Q: What surface of the target does the binder cover?

A: The target is a TfoX N-terminal domain-containing protein, and the binder covers a patch of its strands and the loops around them. Nonpolar and aromatic side chains share this surface with serines, lysines and arginines. All structures and binding effects here are computed, not measured, and may be mistaken.

Q: The target sequence is: MSPEERFARIVAALKRSPQVTVGASKKGFGSSALCVGGRIFAMISSQSGFVVKLPRERVDALVAAGTGTRFEPARGRVMKEWVVVKPAADEDWLSLAREALKFVGAGTA

The starting design, an 80-residue minibinder, is: QKLPPDLSADDVQIILMEIEDEIRAEEPDVGEGLPTVEEDKNGIFIFRNKKGEVVATRPKKDKNFTIKDLKKIVRKALKQ

This is the structural model for those sequences.
Amino acid sequence: MSPEERFARIVAALKRSPQVTVGASKKGFGSSALCVGGRIFAMISSQSGFVVKLPRERVDALVAAGTGTRFEPARGRVMKEWVVVKPAADEDWLSLAREALKFVGAGTA
Amino acid sequence: QKLPPDLSADDVQIILMEIEDEIRAEEPDVGEGLPTVEEDKNGIFIFRNKKGEVVATRPKKDKNFTIKDLKKIVRKALKQ
């Protein structure tokens, strides 16, 4: 199953939550991001793979375990609360997306 | 400090979120309303405030497009 197909299943599961939207913009056509309160908590990218926003300590643990790598969208700008999950890792992407939703959504009540 | 020319609008949106966090750590009362970014058909990033008003546009491939520029856009939007 492709990363994009795995992500589509996560979208289907999480869209049941009324707070979850696709894309941060009203014109989010082509967006591959899940949002809560207008903030991205998970996305899929052909360049980056599956990326989720998690607490720094959780990101550090996933990187140390070899499950993911740090997200660096601009050179020299490593995102401490974002992790790129390796496709080959035996990791439940939906569980991680739910953690991310809880983490980012806590700021929106 | 220059942005790569191949960033998607979603990539830029994530950078805006980090910049907002940095600004709030320095200026807790700066306001609300993180801008959104979208890419139009011509490869132009369009930044809108919470009211949907355009606060900036920048070509995706602008060689002089920097994190400093994004920080200015976020500060402007937060005050609106």
């Amino acid at each position: 199953m492709s990363p994009e197909e795995r992500f589509a299943r996560i979208v289907a599961a999480l869209k049941r939550s009324p707070q979850v939207t696709v894309g941060a913009s009203k014109k989010g056509f082509g967006s591959s991001a899940l949002c809560v309160g207008g903030r991205i908590f998970a996305m899929i990218s052909s360049q980056s793979g599956f990326v989720v926003k998690l607490p720094r300590e959780r990101v550090d643990a996933l990187v140390a375990a070899g499950t993911g790598t740090r997200f660096e969208p601009a050179r020299g700008r490593v995102m401490k609360e974002w992790v790129v999950v390796k496709p080959a890792a035996d990791e439940d992407w939906l569980s991680l997306a739910r953690e991310a939703l809880k983490f980012v959504g806590a700021g929106t009540a | 400090q220059k942005l790569p020319p191949d960033l998607s609008a979603d990539d830029v949106q994530i950078i805006l979120m980090e910049i907002e966090d940095e600004i709030r750590a320095e200026e807790p009362d700066v306001g609300e309303g993180l801008p959104t970014v979208e890419e139009d058909k011509n490869g132009i990033f369009i930044f809108r405030n919470k009211k949907g008003e355009v606060v900036a546009t920048r070509p995706k491939k602008d060689k002089n497009f920097t994190i400093k520029d994004l920080k200015k856009i976020v500060r402007k939007a937060l005050k609106q």

How do they meet?

A: Mostly through the binder's first helix, which lies against target I40, M43, F71, M79 and W82 and forms salt bridges with target R39 and R77. The binder's opening loop, first strand and second helix add contacts.

Q: Call the best design so far the parent. The first step is I to T at position 14, in the first helix, where isoleucine rests against target I40, M43, F71 and W82. What happens?

A: It scores below the parent and is dropped. The binder sits differently, and of those partners T14 keeps only W82. Threonine is probably too small and polar to cover this nonpolar cluster.

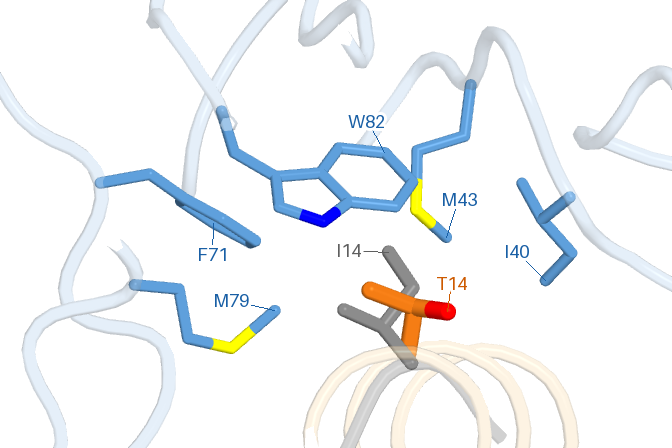
I to T at position 14 near target I40, M43, F71, M79 and W82, with the old side chain gray, the new one orange and target residues blue. Here and below, any dashes link polar atoms that lie close in one sampled model; some don't hold up in repeat predictions, and the text doesn't count them.

Q: What about I to F at position 14, facing the same cluster?

A: It ranks far lower, and the parent stays. The binder cannot be placed reliably, so its contacts are unknown. Phenylalanine is nonpolar too, which suggests that its rigid ring is the wrong size or shape.

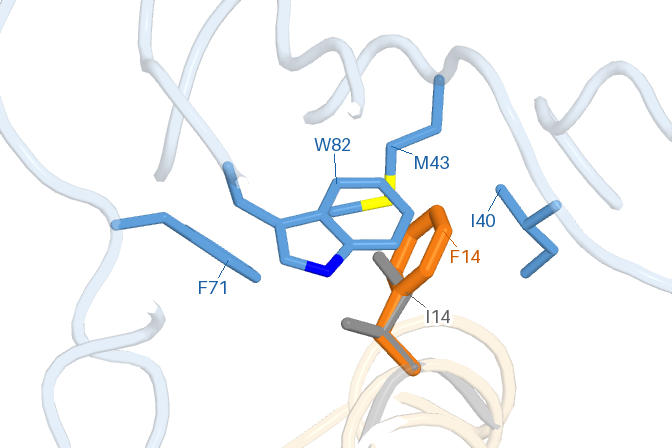
I to F at position 14, overlaid on the parent's pose, with target I40, M43, F71 and W82.

Q: Next is L to M at position 3, an opening-loop residue that only grazes target A74.

A: Computed binding goes down, so leucine stays. M3 finds no stable partner, the binder shifts, and its D21 loses a salt bridge to target R39. The old leucine's faint contact does not explain that shift.

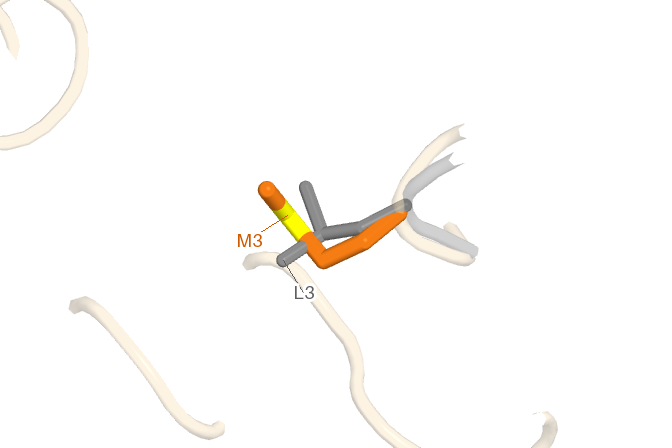
L to M at position 3, with the parent overlaid on the new pose and no target residue near enough to draw.

Q: And E to Q at position 20, where the first helix forms a salt bridge with target R39?

A: It ranks about level with the parent and is not kept. Q20 hydrogen-bonds to R39, while binder I15 loses contact with target M79. A neutral polar partner for this arginine appears to be enough here.

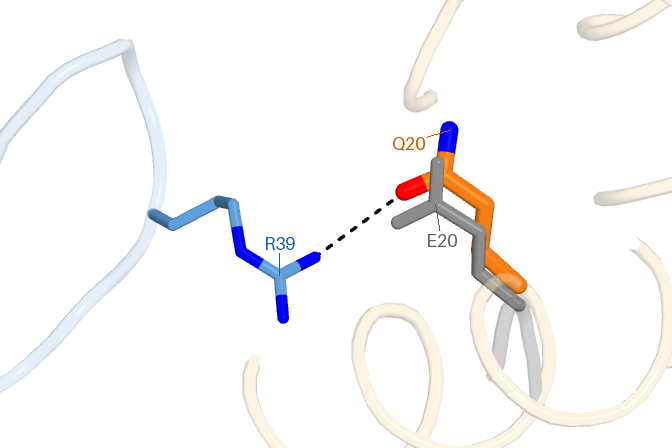
E to Q at position 20, with target R39.

Q: One step combines D to A at position 10 and E to I at position 18, both in the first helix. D10 hydrogen-bonds to target S31 and the S32 backbone, and E18 lies against target M79. How does it fare?

A: The pair scores far below the parent and is discarded. The binder adopts another pose, with A10 brushing target M79 and I18 against target F29 and M43. Losing the aspartate's hydrogen bonds may unseat the helix, or the new nonpolar side chain may draw it elsewhere; the effects cannot be separated.

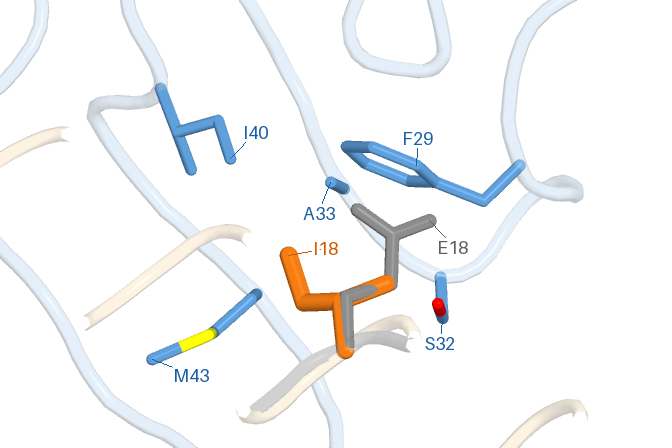
E to I at position 18, with the parent overlaid on the new pose, near target F29, S32, A33, I40 and M43.

Q: How about L to F at position 7 with E to R at position 38? L7, in the opening loop, touches target P73, while E38, in the first strand, hardly reaches target S25 and K27.

A: Computed binding is essentially unchanged, and neither is retained. F7 touches target Q47 and P73. R38 hydrogen-bonds to the backbone of target S25 and K27 and lies against S25, G28 and S31, and binder Q1 now meets target A74. These extra contacts bring no net gain, perhaps because holding flexible groups still has a cost.

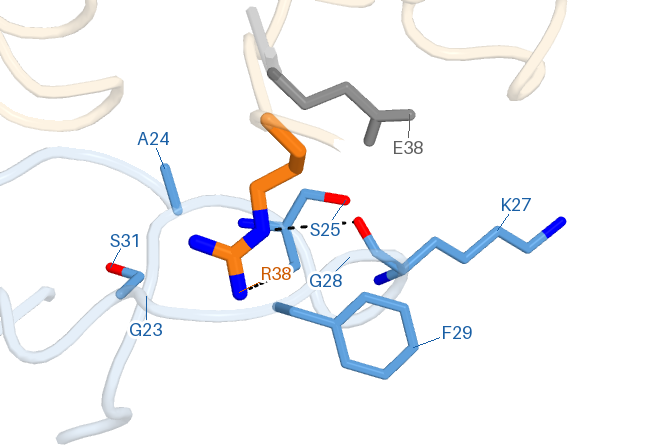
E to R at position 38, with target residues including S25, K27, G28 and S31.

Q: Next comes M to E at position 17 in the first helix. The methionine nestles against target R39, I40, K53 and W82.

A: This design is predicted to bind more tightly and becomes the parent. E17 forms a salt bridge with target K53 and a hydrogen bond to the I40 backbone, so a carboxylate probably suits this partly charged spot better. Elsewhere, binder D11 gains hydrogen bonds to target S45 and S46, and binder L34 meets target R39. Binder L7, I14 and I15 lose contact with target P73, I40 and M79, respectively.

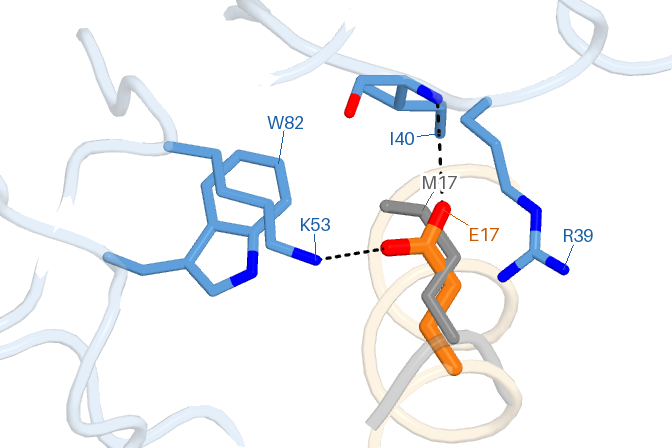
M to E at position 17, with target R39, I40, K53 and W82.

Q: What does D to E at position 11 do, given those hydrogen bonds from the first helix to target S45 and S46?

A: Computed binding goes up, and E11 joins E17 in the parent. It hydrogen-bonds to both the side chain and backbone of target S46 and fits against M43, S45 and S46. Binder D10 gains hydrogen bonds to the backbone of target S32 and A33, trading contact with M43 for A33. The extra methylene plausibly lets the same charge reach a better position.

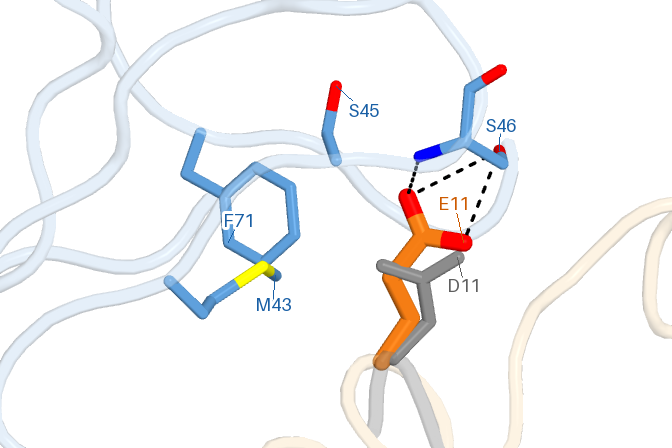
D to E at position 11, with target M43, S45, S46 and F71.

Q: And E to V at position 38? In this parent, the glutamate hydrogen-bonds to target S25 and touches K27.

A: The two designs score about alike, so the parent stands. V38 touches target G28 instead, which suggests that the glutamate's hydrogen bond is worth little.

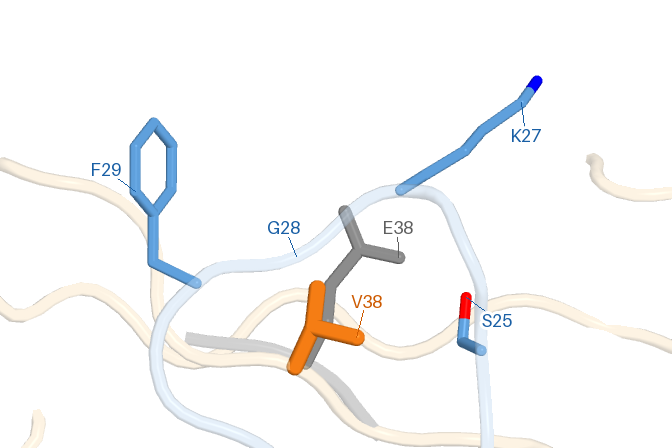
E to V at position 38, with target S25, K27, G28 and F29.

Q: Now take I to E at position 14, where the parent contacts target I40, M43, F71 and W82.

A: It is predicted to bind far more weakly and is rejected. E14 touches the very same residues, so the likely cause is chemistry: a carboxylate gives up water to sit among nonpolar side chains and gets no opposite charge in return.

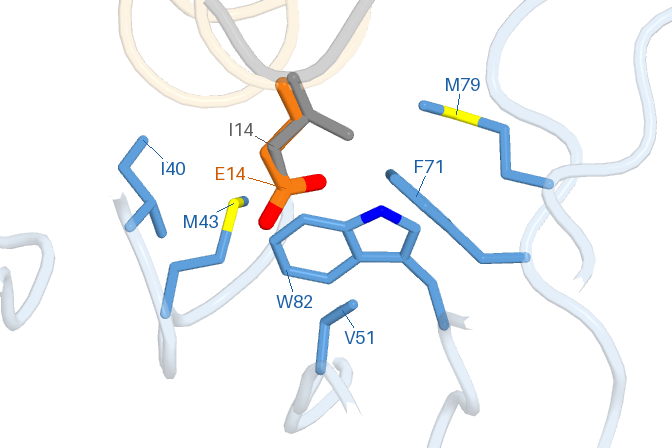
I to E at position 14, with target I40, M43, V51, F71, M79 and W82.

Q: What about E to V at position 17, where glutamate engages target K53 and the I40 backbone?

A: The variant ranks lower, and E17 remains. Valine makes neither interaction and only skims target R39. Binder E20 also loses its salt bridge to R39, and binder K71 comes near the like-charged target R77. This position seems to favor a longer, polar side chain.

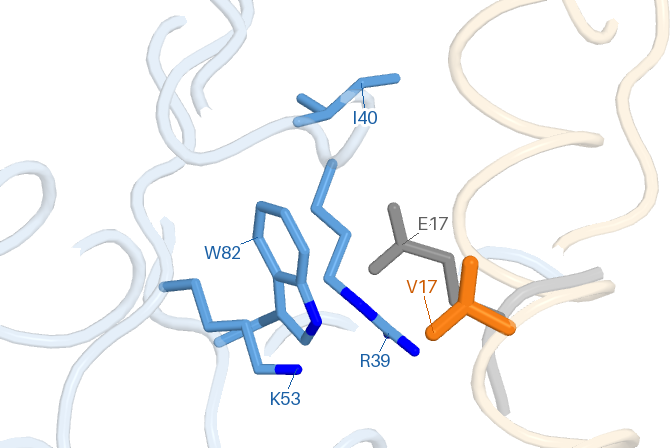
E to V at position 17, with target R39, I40, K53 and W82.

Q: How does E to Q at position 38 compare, starting from the contacts with target S25 and K27?

A: Computed binding holds about steady, and the substitution is not adopted. Q38 rests against target G28, and the charge here appears dispensable. Binder E17 also loses its salt bridge to target K53, a caution against crediting that bridge alone for the glutamate's benefit.

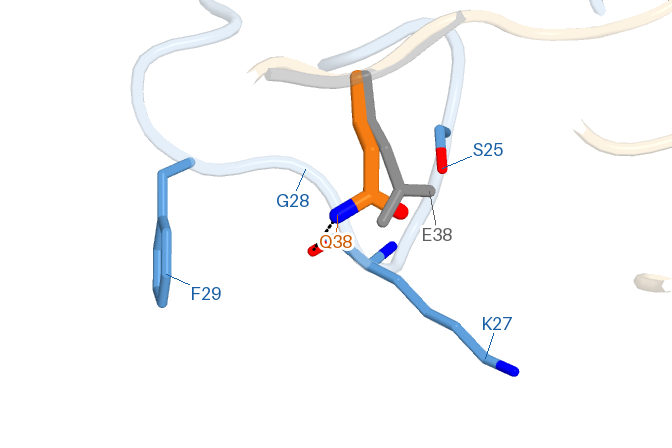
E to Q at position 38, with target S25, K27, G28 and F29.

Q: Another step pairs S to N at position 8 with E to D at position 18. S8, in the opening loop, grazes target S46; E18 forms a salt bridge with target R77 and touches M79. What is the result?

A: It scores above the parent, and both substitutions carry forward. N8 hydrogen-bonds to the backbone of target I44, while D18 keeps the glutamate's partners with a shorter side chain. Binder D10 regains target M43, though binder Q1 and E17 lose hydrogen bonds to the backbone of target R75 and I40, respectively. The new hydrogen bond or the less flexible acid could be helping, but neither is tested alone.

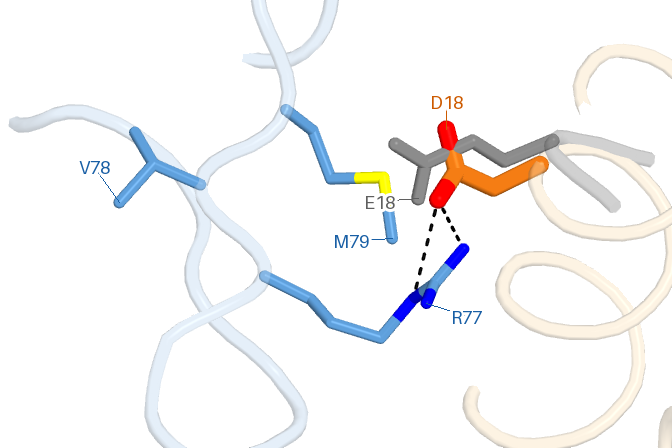
E to D at position 18, with target R77, V78 and M79.

Q: Then there is D to S at position 6 with D to R at position 10. D6, in the loop, just brushes target S46, while D10 hydrogen-bonds to target S31, S32 and A33 and touches M43.

A: Computed binding goes down, and both aspartates stay. S6 remains marginal. R10 hydrogen-bonds to the backbone of target S32 and I44 and still touches A33 and M43. Binder N8, Q13 and E38 lose interactions with target I44, A24 and S25, respectively; binder L7 regains target P73, and binder K71 nears target R77. The bulky arginine may disturb the polar network, though position 6 could contribute.

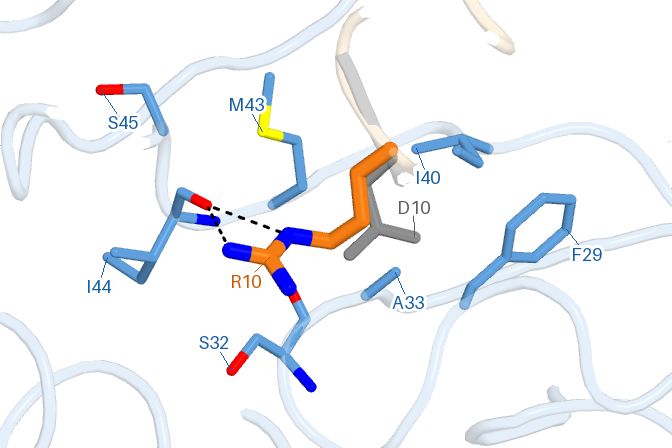
D to R at position 10, with target residues including S32, A33, M43 and I44.

Q: What follows from L to Y at position 34, a loop residue in faint contact with target R39?

A: It ranks below the parent and is set aside. Y34 makes no lasting target contact, and binder E17 loses its salt bridge to target K53. The effect may be indirect, since the contacts do not clearly explain it.

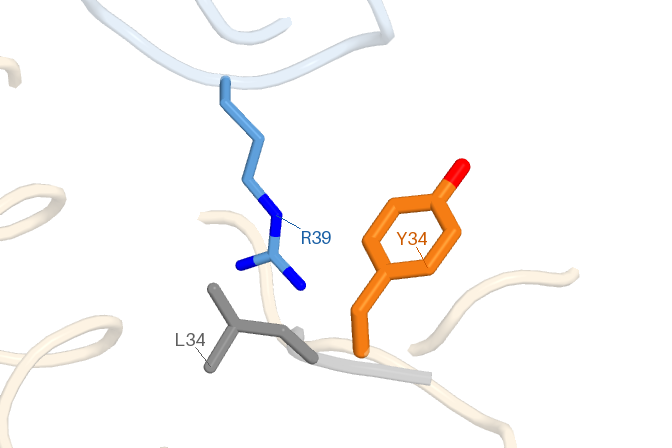
L to Y at position 34, with target R39.

Q: And L to Q at position 34, from the same faint contact?

A: Predicted binding is weaker, so leucine is retained. Q34 hydrogen-bonds to the backbone of target G37 and G38 and touches R39, while binder I67 loses target R77. With both replacements ranking lower, leucine may be supporting the binder's own loop shape.

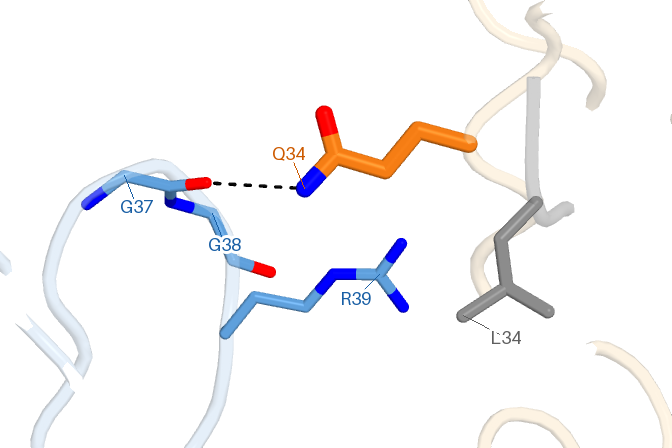
L to Q at position 34, with target G37, G38 and R39.

Q: Consider I to K at position 14 with E to L at position 38. I14 sits against target I40, M43, F71 and W82; E38 hydrogen-bonds to target S25 and touches K27 and G28.

A: Computed binding goes down sharply, and the parent is kept. No reliable pose emerges. A charge in the nonpolar cluster is the likelier cause, given the earlier tolerance at position 38, but this step does not isolate it.

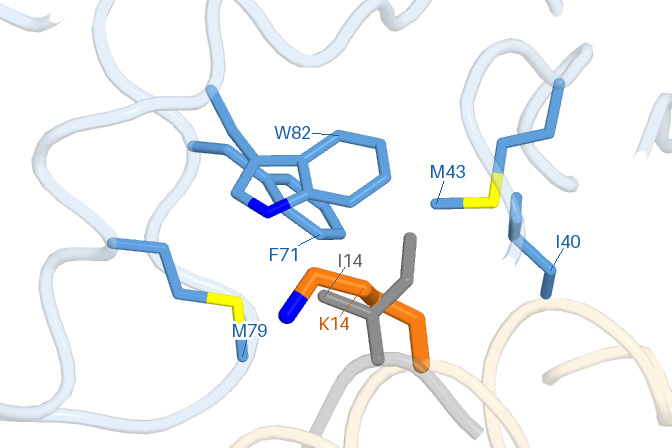
I to K at position 14, with target I40, M43, F71, M79 and W82.

Q: What about I to V at position 67, where the second helix leans on target R77?

A: It ranks about the same, leaving the parent in place. V67 still touches R77, so the missing carbon appears to matter little.

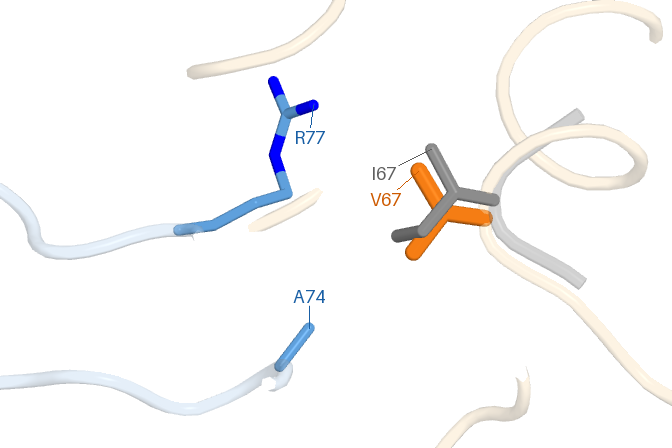
I to V at position 67, with target A74 and R77.

Q: Which design ranks highest overall?

A: The one with S to N at position 8, D to E at position 11, M to E at position 17 and E to D at position 18. It scores far above the start, and its interface is predicted with confidence.

Its sequence is: QKLPPDLNADEVQIILEDIEDEIRAEEPDVGEGLPTVEEDKNGIFIFRNKKGEVVATRPKKDKNFTIKDLKKIVRKALKQ

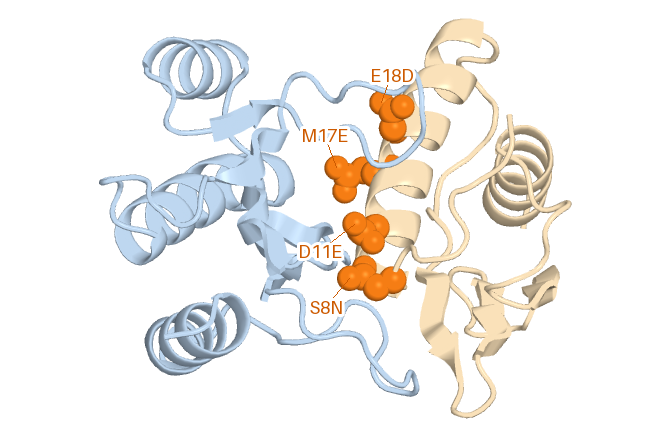
The final complex, with the target pale blue, the binder pale orange and side chains that differ from the start as orange spheres.

Q: What does this target want from a binder?

A: The predictions favor a helix with a nonpolar anchor amid polar contacts. The anchor is isoleucine at position 14, against target I40, M43, F71 and W82. Around it, they favor glutamate at 11 for target S46 and glutamate at 17 near target K53. Asparagine at 8 and aspartate at 18 are favored as a pair, reaching the target's I44 backbone and R77. Aspartate at 10, against target S31 to A33, looks worth keeping, although the evidence comes from paired substitutions.

Binder positions 20, 38 and 67 tolerate the single substitutions tried, and extra contacts alone do not ensure a higher rank. The predictions argue against polar, charged or bulky aromatic residues at 14, valine at 17, and assuming that L3 and L34 are free to change because they hardly touch the target.